# Side-chain requirements of a minibinder against Nu1

The target is the phage DNA packaging protein Nu1 from an unclassified Methylobacterium, possibly represented here by a single domain.

Target sequence: MTEVVSRNDLANQLGVSLPTVDSWVRRGCPILKPGRRGVAAQFDLRAVRGWVERYISTGRVVRHEGQTFQLPSNEQALLVKAFGHLIKEHYSRIAEAAFAMGLTSKQIFALEYVSATHIGECMADYLAENGISDFVMDRYNKPNTEPDWDRVAAMRGEAYDHDDFERYFNEVQERIVRLPRTGEA

Starting binder, a two-helix design of 64 residues: MSEELNREYVRLNEEIDELLLKIVSGESPDNAALVRRKKEAEARLDRVADLLVEAYKREQAEAR

This is the structural model for those sequences.
């Protein structure tokens, strides 16, 4: 029997952040039905569990065929901390700029999230291409590095509505999936 | 001190991965408890990482 879960339910059941789930998807984690027009993406929990198990078992080196290097713990810690700080600062600066540009709260949420996810993906890909496989991307995609959703909504005098954002975000993700990525040929 | 911090950092990363594997297996009767343990280990790892960065900074300052 296939157990179908939403993106949010998947994150909650596995005890990971939404950015981590999205990172997994971009690295090949299977989606049963992609999100569309306010409908959340659907995942086959069994397929996801299988993929995650393989992903961890390979040391998170899914695409790298060459030599890998182990970073000393202090260098890895510094890298994780620096990247977490960068993402947190990015959220703050993008929200203020987007607000000044007249974007709605949902547009700001989507912009912050998509841009931070792409930055993180680019970093992780670069490290993997250079053999640094022990950088654990999940460690900087923690809940405390997510956007301050309540603060962003409050800039417009609103309260954060997670379900409303998720519906909008699924529409945005569908459009983004169709766009060519920087550096792809 | 740095050696002890290095061992703890590695151990916590391994523990977090082991907990996630148990969670994804779906075999545990109490996944909520596993999730709580994983989050606790992540918080500890975050603290160890701070200490590693501080130790690294101290070592660099002394090397000058």
């Amino acid at each position: 029997m296939t157990e179908v879960v939403s993106r949010n339910d998947l994150a909650n059941q596995l005890g990971v952040s939404l950015p981590t789930v999205d990172s997994w998807v971009r690295r090949g984690c299977p989606i049963l039905k992609p999100g569309r027009r306010g409908v959340a993406a659907q995942f086959d929990l069994r397929a996801v569990r299988g993929w995650v198990e393989r992903y961890i078992s390979t040391g998170r080196v899914v695409r790298h065929e060459g030599q890998t290097f182990q970073l000393p713990s202090n260098e890895q810690a510094l890298l994780v901390k620096a990247f977490g700080h960068l993402i947190k600062e990015h959220y703050s600066r993008i929200a203020e700029a987007a607000f000044a540009m007249g974007l709605t709260s949902k547009q700001i949420f989507a912009l912050e999230y998509v841009s931070a996810t792409h930055i993180g993906e680019c970093m992780a890909d670069y490290l993997a291409e250079n053999g640094i496989s022990d950088f654990v991307m999940d460690r900087y995609n923690k809940p405390n590095t997510e956007p301050d959703w309540d603060r962003v909504a409050a800039m417009r005098g609103e309260a954060y509505d997670h379900d409303d954002f998720e519906r909008y975000f699924n529409e945005v993700q569908e459009r983004i999936v169709r766009l060519p990525r920087t550096g792809e040929a | 001190m740095s050696e002890e911090l290095n061992r703890e950092y590695v151990r916590l990363n391994e523990e977090i991965d082991e907990l996630l594997l148990k969670i994804v297996s779906g075999e545990s009767p109490d996944n909520a408890a596993l999730v709580r343990r994983k989050k606790e280990a992540e918080a500890r790892l975050d603290r160890v990482a701070d200490l590693l960065v501080e130790a690294y900074k101290r070592e660099q300052a002394e090397a000058r």

The site is largely helical. It includes target residues Asn12 to Val16, Trp24, Arg49, Val52, Glu53 and Ile56, a stretch from Ser73 to Lys81, and Asp138 and Arg139. All structures and outcomes are computed, and none has been confirmed by experiment. Each variant is built on, and compared with, the best design so far, called the current lead.

## Leu20Phe + Ala33Gly + Val53Ile

There is reason to expect that Leu20Phe + Ala33Gly + Val53Ile strengthens binding. In the first helix, Phe20 keeps the leucine's contacts with target Trp24, Val52 and Ile56 and also reaches Val16. In the second, Ile53 adds target Lys81 to its packing against Ala77 and Leu78. Position 33 has no steady contact either way. The larger hydrophobic side chains plausibly fill the site better, although their contributions cannot be separated. All three substitutions are carried forward.

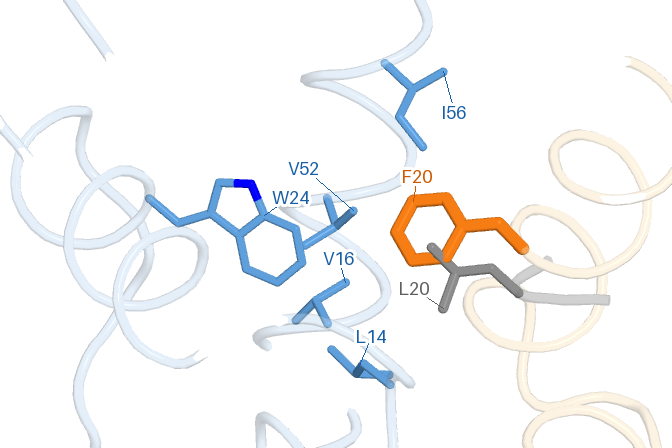
Leu20Phe beside target Val16, Trp24, Val52 and Ile56, with the old side chain gray, the new one orange and target residues blue. Dashes in these pictures mark polar contacts in a single prediction; the text follows the consensus of the predictions, so the two can differ.

## Phe20Ala + Val35Asn + Leu52Ser

In the Phe20Ala + Val35Asn + Leu52Ser variant, predicted binding is far weaker than in the current lead. No reliable bound arrangement emerges. The substitutions remove the aromatic ring, the valine against target Gly15 and the leucine against target Ser73 and Asn74, probably sacrificing too much nonpolar surface at once.

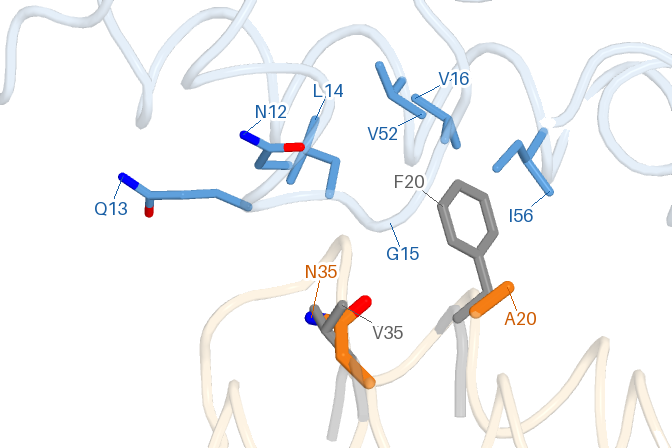
Phe20Ala and Val35Asn with target Asn12 to Val16, Val52 and Ile56.

## Leu45Ile + Asp46Lys

If Leu45Ile + Asp46Lys is tested, it should come out behind the current lead. Asp46 forms salt bridges with target Lys81 and Lys142, whereas Lys46 only rests against target Tyr140. Position 45 is marginal with either side chain, so placing a positive charge near two lysines is the likelier cause.

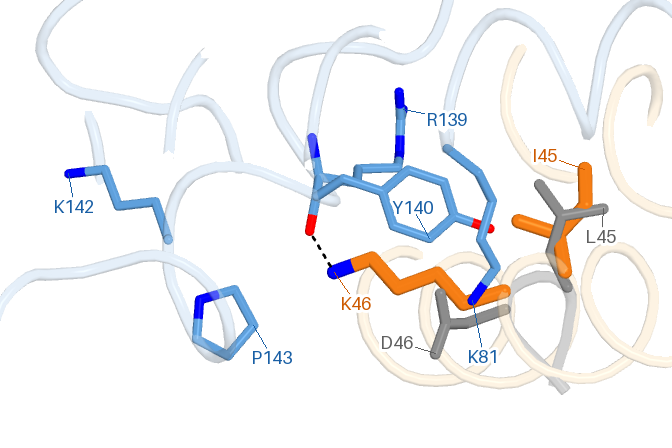
Asp46Lys and Leu45Ile near target Lys81, Arg139, Tyr140 and Lys142.

## Asp17Glu + Leu52Ile

Predicted binding after Asp17Glu + Leu52Ile is essentially unchanged. Glu17 preserves the salt bridges to target Arg60 and Arg139, and Ile52 still lies against target Ser73 and Asn74, though binder Asn6 loses its hydrogen bond. Both substitutions conserve the original chemistry, and neither is retained.

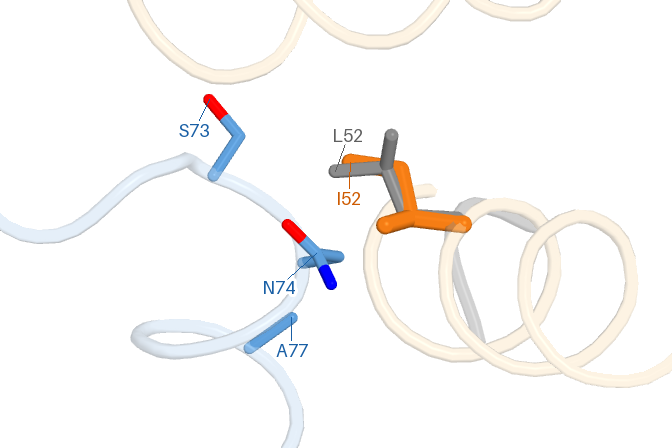
Leu52Ile beside target Ser73, Asn74 and Ala77.

## Asn6Ser + Asp17Lys

The binder is changed by Asn6Ser + Asp17Lys, with no net effect predicted. Ser6 hydrogen-bonds to target Ser73 through its backbone. Lys17 gives up both arginine partners but pairs with target Asp134, which may explain why this charge reversal is tolerated. The current lead stays.

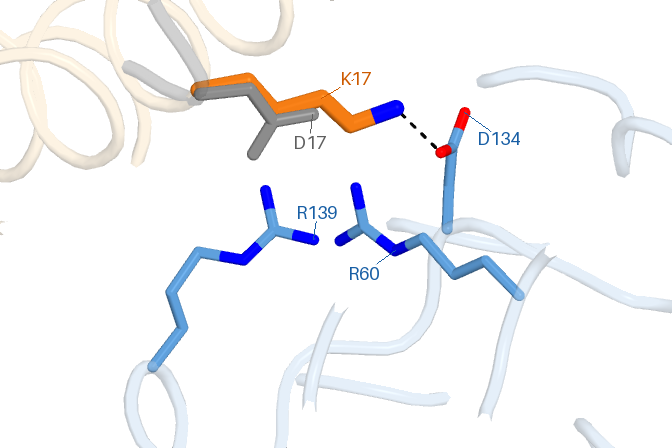
Asp17Lys among target Arg60, Asp134 and Arg139.

## Tyr9Gln + Lys38Ser

With Tyr9Gln + Lys38Ser, the modelled association seems to deteriorate. Tyr9 lies across target Ser73, Gln76 and Ala77, while glutamine packs only against Ser73, despite hydrogen bonds to it and to target Tyr140. Ser38 appears too short to keep the lysine's bonds to target Asp138 and the Gly15 backbone. Either loss could be responsible.

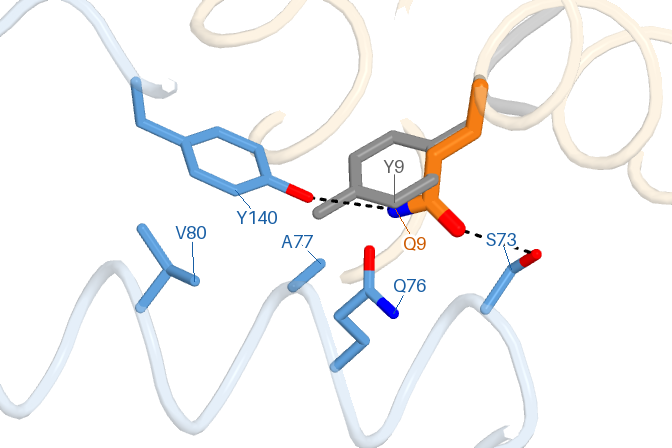
Tyr9Gln near target Ser73, Gln76, Ala77 and Tyr140.

## Ile23Phe + Asp46Pro

Ile23Phe + Asp46Pro is expected to weaken binding greatly. Phe23 still meets target Leu14 but loses the backbone hydrogen bond to target Arg49, and the nearby binder residues Asn31 and Val35 lose contacts too. Pro46 abandons both salt bridges and, lacking an amide hydrogen, may also disturb the second helix.

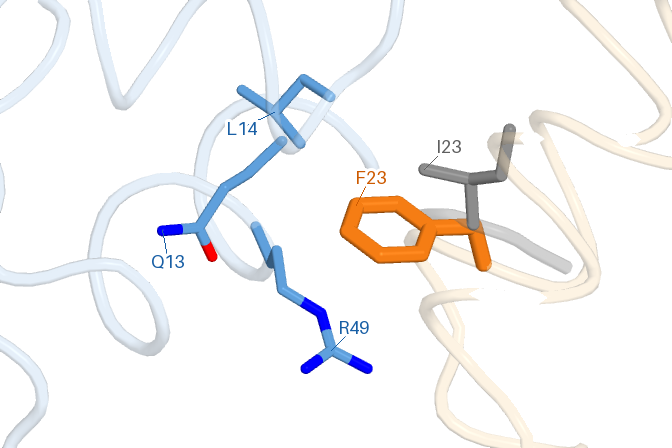
Ile23Phe beside target Gln13, Leu14 and Arg49.

## Tyr9Lys + Asp17Asn

The Tyr9Lys + Asp17Asn variant has a weaker computed association than the current lead. Lys9 reaches target Ser73 and hydrogen-bonds to Gln76 but, like glutamine, misses Ala77, suggesting that a flexible chain replaces the ring poorly. Neutral Asn17 loses the salt bridges without finding another partner.

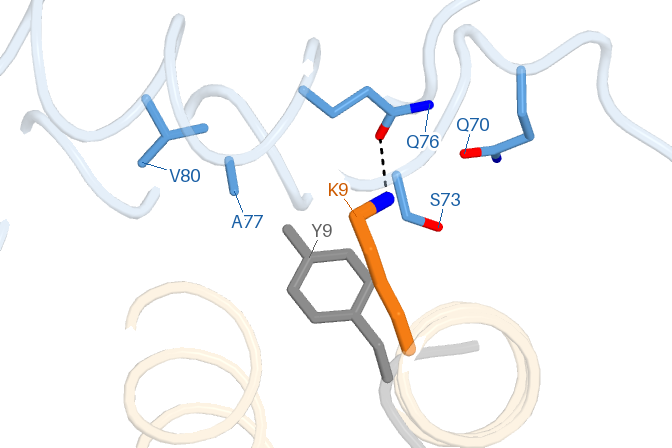
Tyr9Lys near target Ser73, Gln76 and Ala77.

## Val24Trp + Leu45Asp + Leu52Val

Val24Trp + Leu45Asp + Leu52Val should fall behind the current lead in predicted binding. The new tryptophan reaches target Trp24 and Ile56, but binder Phe20 loses target Val52, as though the two rings compete for space. Asp45 makes no steady contact, while the valine at position 52 adds target Ala77. Acquiring new neighbours does not by itself ensure a better fit.

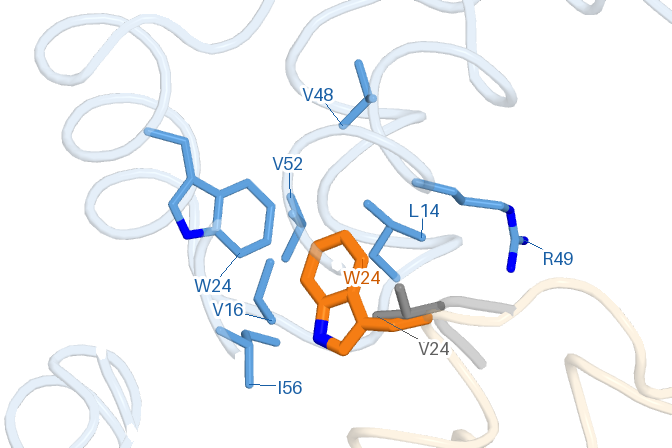
Val24Trp among target Trp24, Arg49, Val52 and Ile56.

## Asn6Asp + Lys39His

Binding after Asn6Asp + Lys39His is predicted to improve. Asp6 maintains the hydrogen bond to target Ser73, and a charged acceptor may hold it more firmly. His39 settles against target Gly15, where the lysine has no steady contact; the absence of a side chain on glycine plausibly lets the ring approach. Either could supply the gain, and the pair joins the current lead.

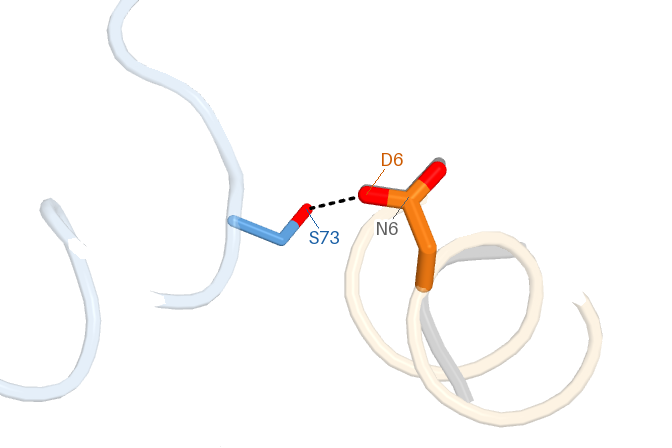
Asn6Asp beside target Ser73.

## Phe20Tyr + Ile23Leu + Val35Ile

The next change is Phe20Tyr + Ile23Leu + Val35Ile, and a large impairment is predicted. Tyr20 loses target Val52, Leu23 loses target Leu14, and Ile35 shifts from target Gly15 to Gln13. Binder His39 also leaves Gly15. Each substitution is modest, so this region seems sensitive to exact shape, and possibly to a hydroxyl among nonpolar neighbours.

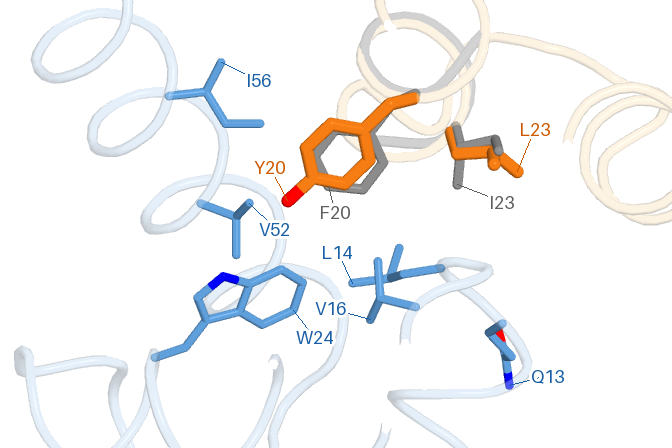
Phe20Tyr and Ile23Leu near target Leu14, Val16, Trp24, Val52 and Ile56.

## Val10Thr + Ser25Trp

With Val10Thr + Ser25Trp, the computed association seems to deteriorate sharply. Position 10 only grazes target Ser73 in either form. Trp25 turns a marginal contact with target Glu53 into packing and a hydrogen bond. These contacts do not explain the decline.

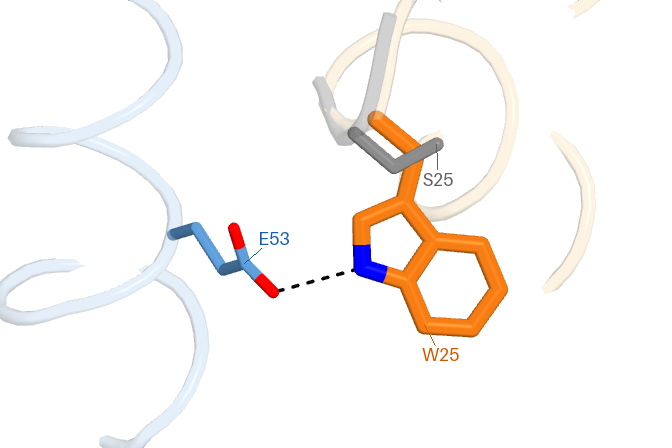
Ser25Trp beside target Glu53.

## Ser25Asn + Leu45Lys

There is reason to expect much weaker binding from Ser25Asn + Leu45Lys. Asn25 only brushes target Arg49, and Lys45 moves from the edge of target Arg139 to that of Gln76. Binder Asn13, however, loses its hydrogen bonds to Arg139. The added positive charge might displace that arginine, although Asn25 could also contribute.

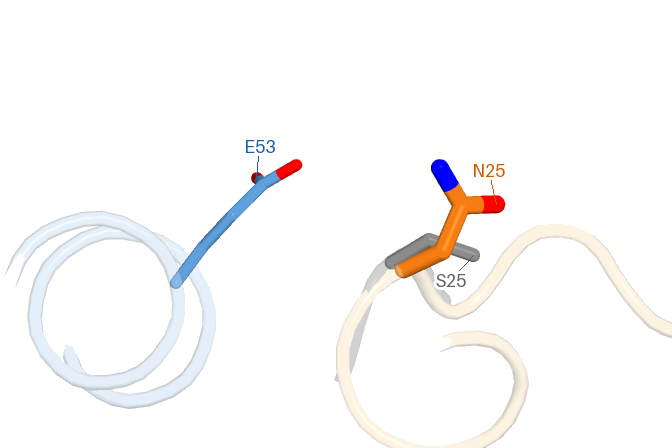
Ser25Asn near target Glu53.

## Val10Tyr + Tyr56Glu

In the Val10Tyr + Tyr56Glu variant, modelled binding is weaker than in the current lead. Tyr10 gains packing against target Gln70 and Ser73 and hydrogen bonds to the nearby backbone, while Glu56 bonds to target Asn74. Binder Asn13 loses its backbone bond to target Arg139, but the contacts otherwise offer little explanation.

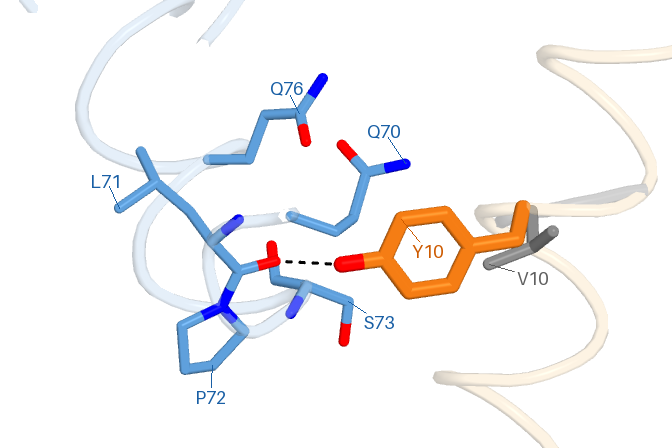
Val10Tyr alongside target Gln70 to Ser73 and Gln76.

## Lys38Leu + Tyr56Ile

If tested, Lys38Leu + Tyr56Ile is expected to finish far behind the current lead. Leu38 touches target Gly15 but can neither bond to its backbone through the side chain nor pair with target Asp138. Ile56 of the binder gains packing against target Asn74. Together with the Ser38 variant, this suggests a need for the lysine's amino group, though both variants that replace Tyr56 also decline.

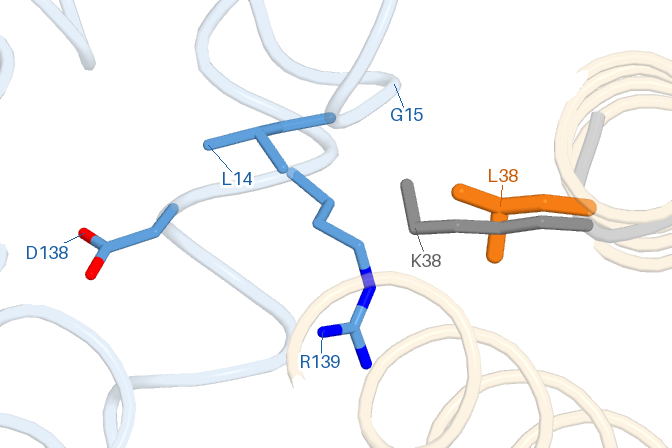
Lys38Leu near target Leu14, Gly15, Asp138 and Arg139.

## Asp17Ser + Phe20Ser

Binding after Asp17Ser + Phe20Ser is reduced, by prediction. Ser17 cannot form the salt bridge to target Arg139, and Ser20 makes no steady contact with the hydrophobic patch. Two small polar residues presumably leave both charge and nonpolar surface unmatched.

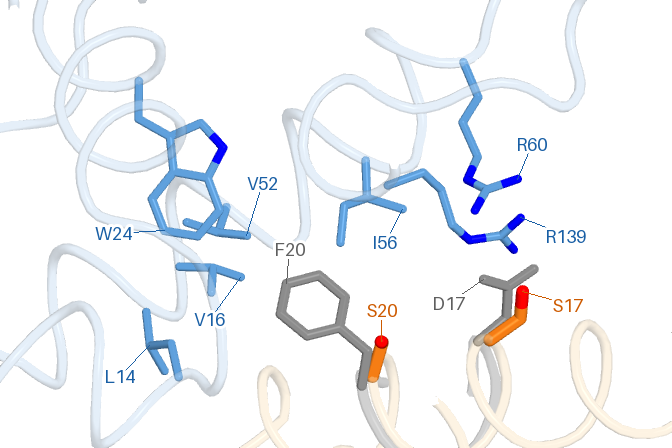
Phe20Ser and Asp17Ser with target Val16, Trp24, Val52, Ile56, Arg60 and Arg139.

## Asp6Tyr + Ile16Tyr + Phe20Leu

The binder is changed by Asp6Tyr + Ile16Tyr + Phe20Leu, and the computed consequence is a large impairment. Tyr6 trades the hydrogen bond to target Ser73 for packing, and Tyr16 lies against target Arg139 as the isoleucine does. Leu20 retains only target Ile56. Aromatic rings elsewhere apparently do not compensate for the one removed.

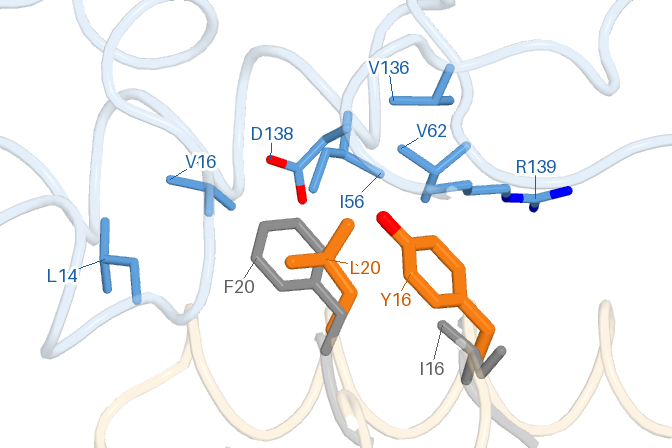
Phe20Leu and Ile16Tyr near target Val16, Ile56, Asp138 and Arg139.

## Val10Ala + Phe20Leu + Ile23Glu

With Val10Ala + Phe20Leu + Ile23Glu, the predicted association seems to weaken. Ala10 remains peripheral, and Leu20 holds target Val52 and Ile56 but loses Val16 and Trp24. Glu23 brings a charge against target Leu14 and loses the backbone bond to target Arg49. Binder Lys38 also parts from target Asp138. A poorer hydrophobic fit is a plausible cause.

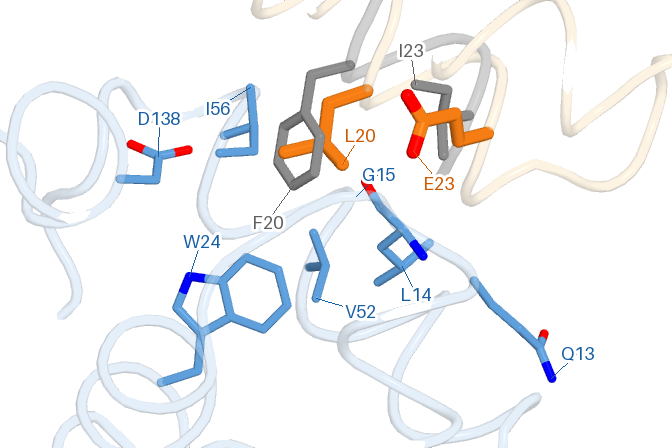
Phe20Leu and Ile23Glu near target Leu14, Trp24, Val52 and Ile56.

## What the target asks of a binder

The best design carries Asn6Asp + Leu20Phe + Ala33Gly + Lys39His + Val53Ile. Its interface is modelled with confidence, and its predicted binding is far better than that of the starting design.

Final sequence: MSEELDREYVRLNEEIDELFLKIVSGESPDNAGLVRRKHEAEARLDRVADLLIEAYKREQAEAR

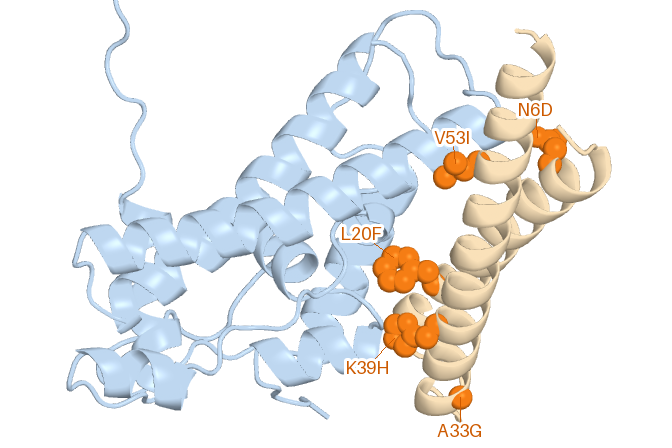
The final complex, with the target pale blue, the binder pale orange and side chains that differ from the start as orange spheres.

Because the substitutions come in groups, preferences at single positions remain inferences. On the first helix, the predictions favor phenylalanine at position 20 against target Val16, Trp24, Val52 and Ile56, flanked by the compact, branched Ile23 and Val24. They also favor tyrosine at position 9, a hydrogen-bond acceptor at position 6 for target Ser73, and intact bonds from binder Asn13 to target Arg139. Position 17 appears to accept either charge, provided it finds a partner.

On the second helix, they favor Val35 and His39 against target Gly15, lysine at position 38 for target Asp138, and acidic residues at positions 46 and 50 facing target Lys81. Aliphatic side chains suit positions 52 and 53, along the target helix from Ser73 to Lys81.

The predictions argue against shrinking Phe20 or making it polar, crowding it with rings at positions 23 or 24, removing the charge at position 38, and placing lysine or proline at position 46. Variants that alter the peripheral positions 10, 25, 45 or 56 also fare worse in the models, even when they add contacts.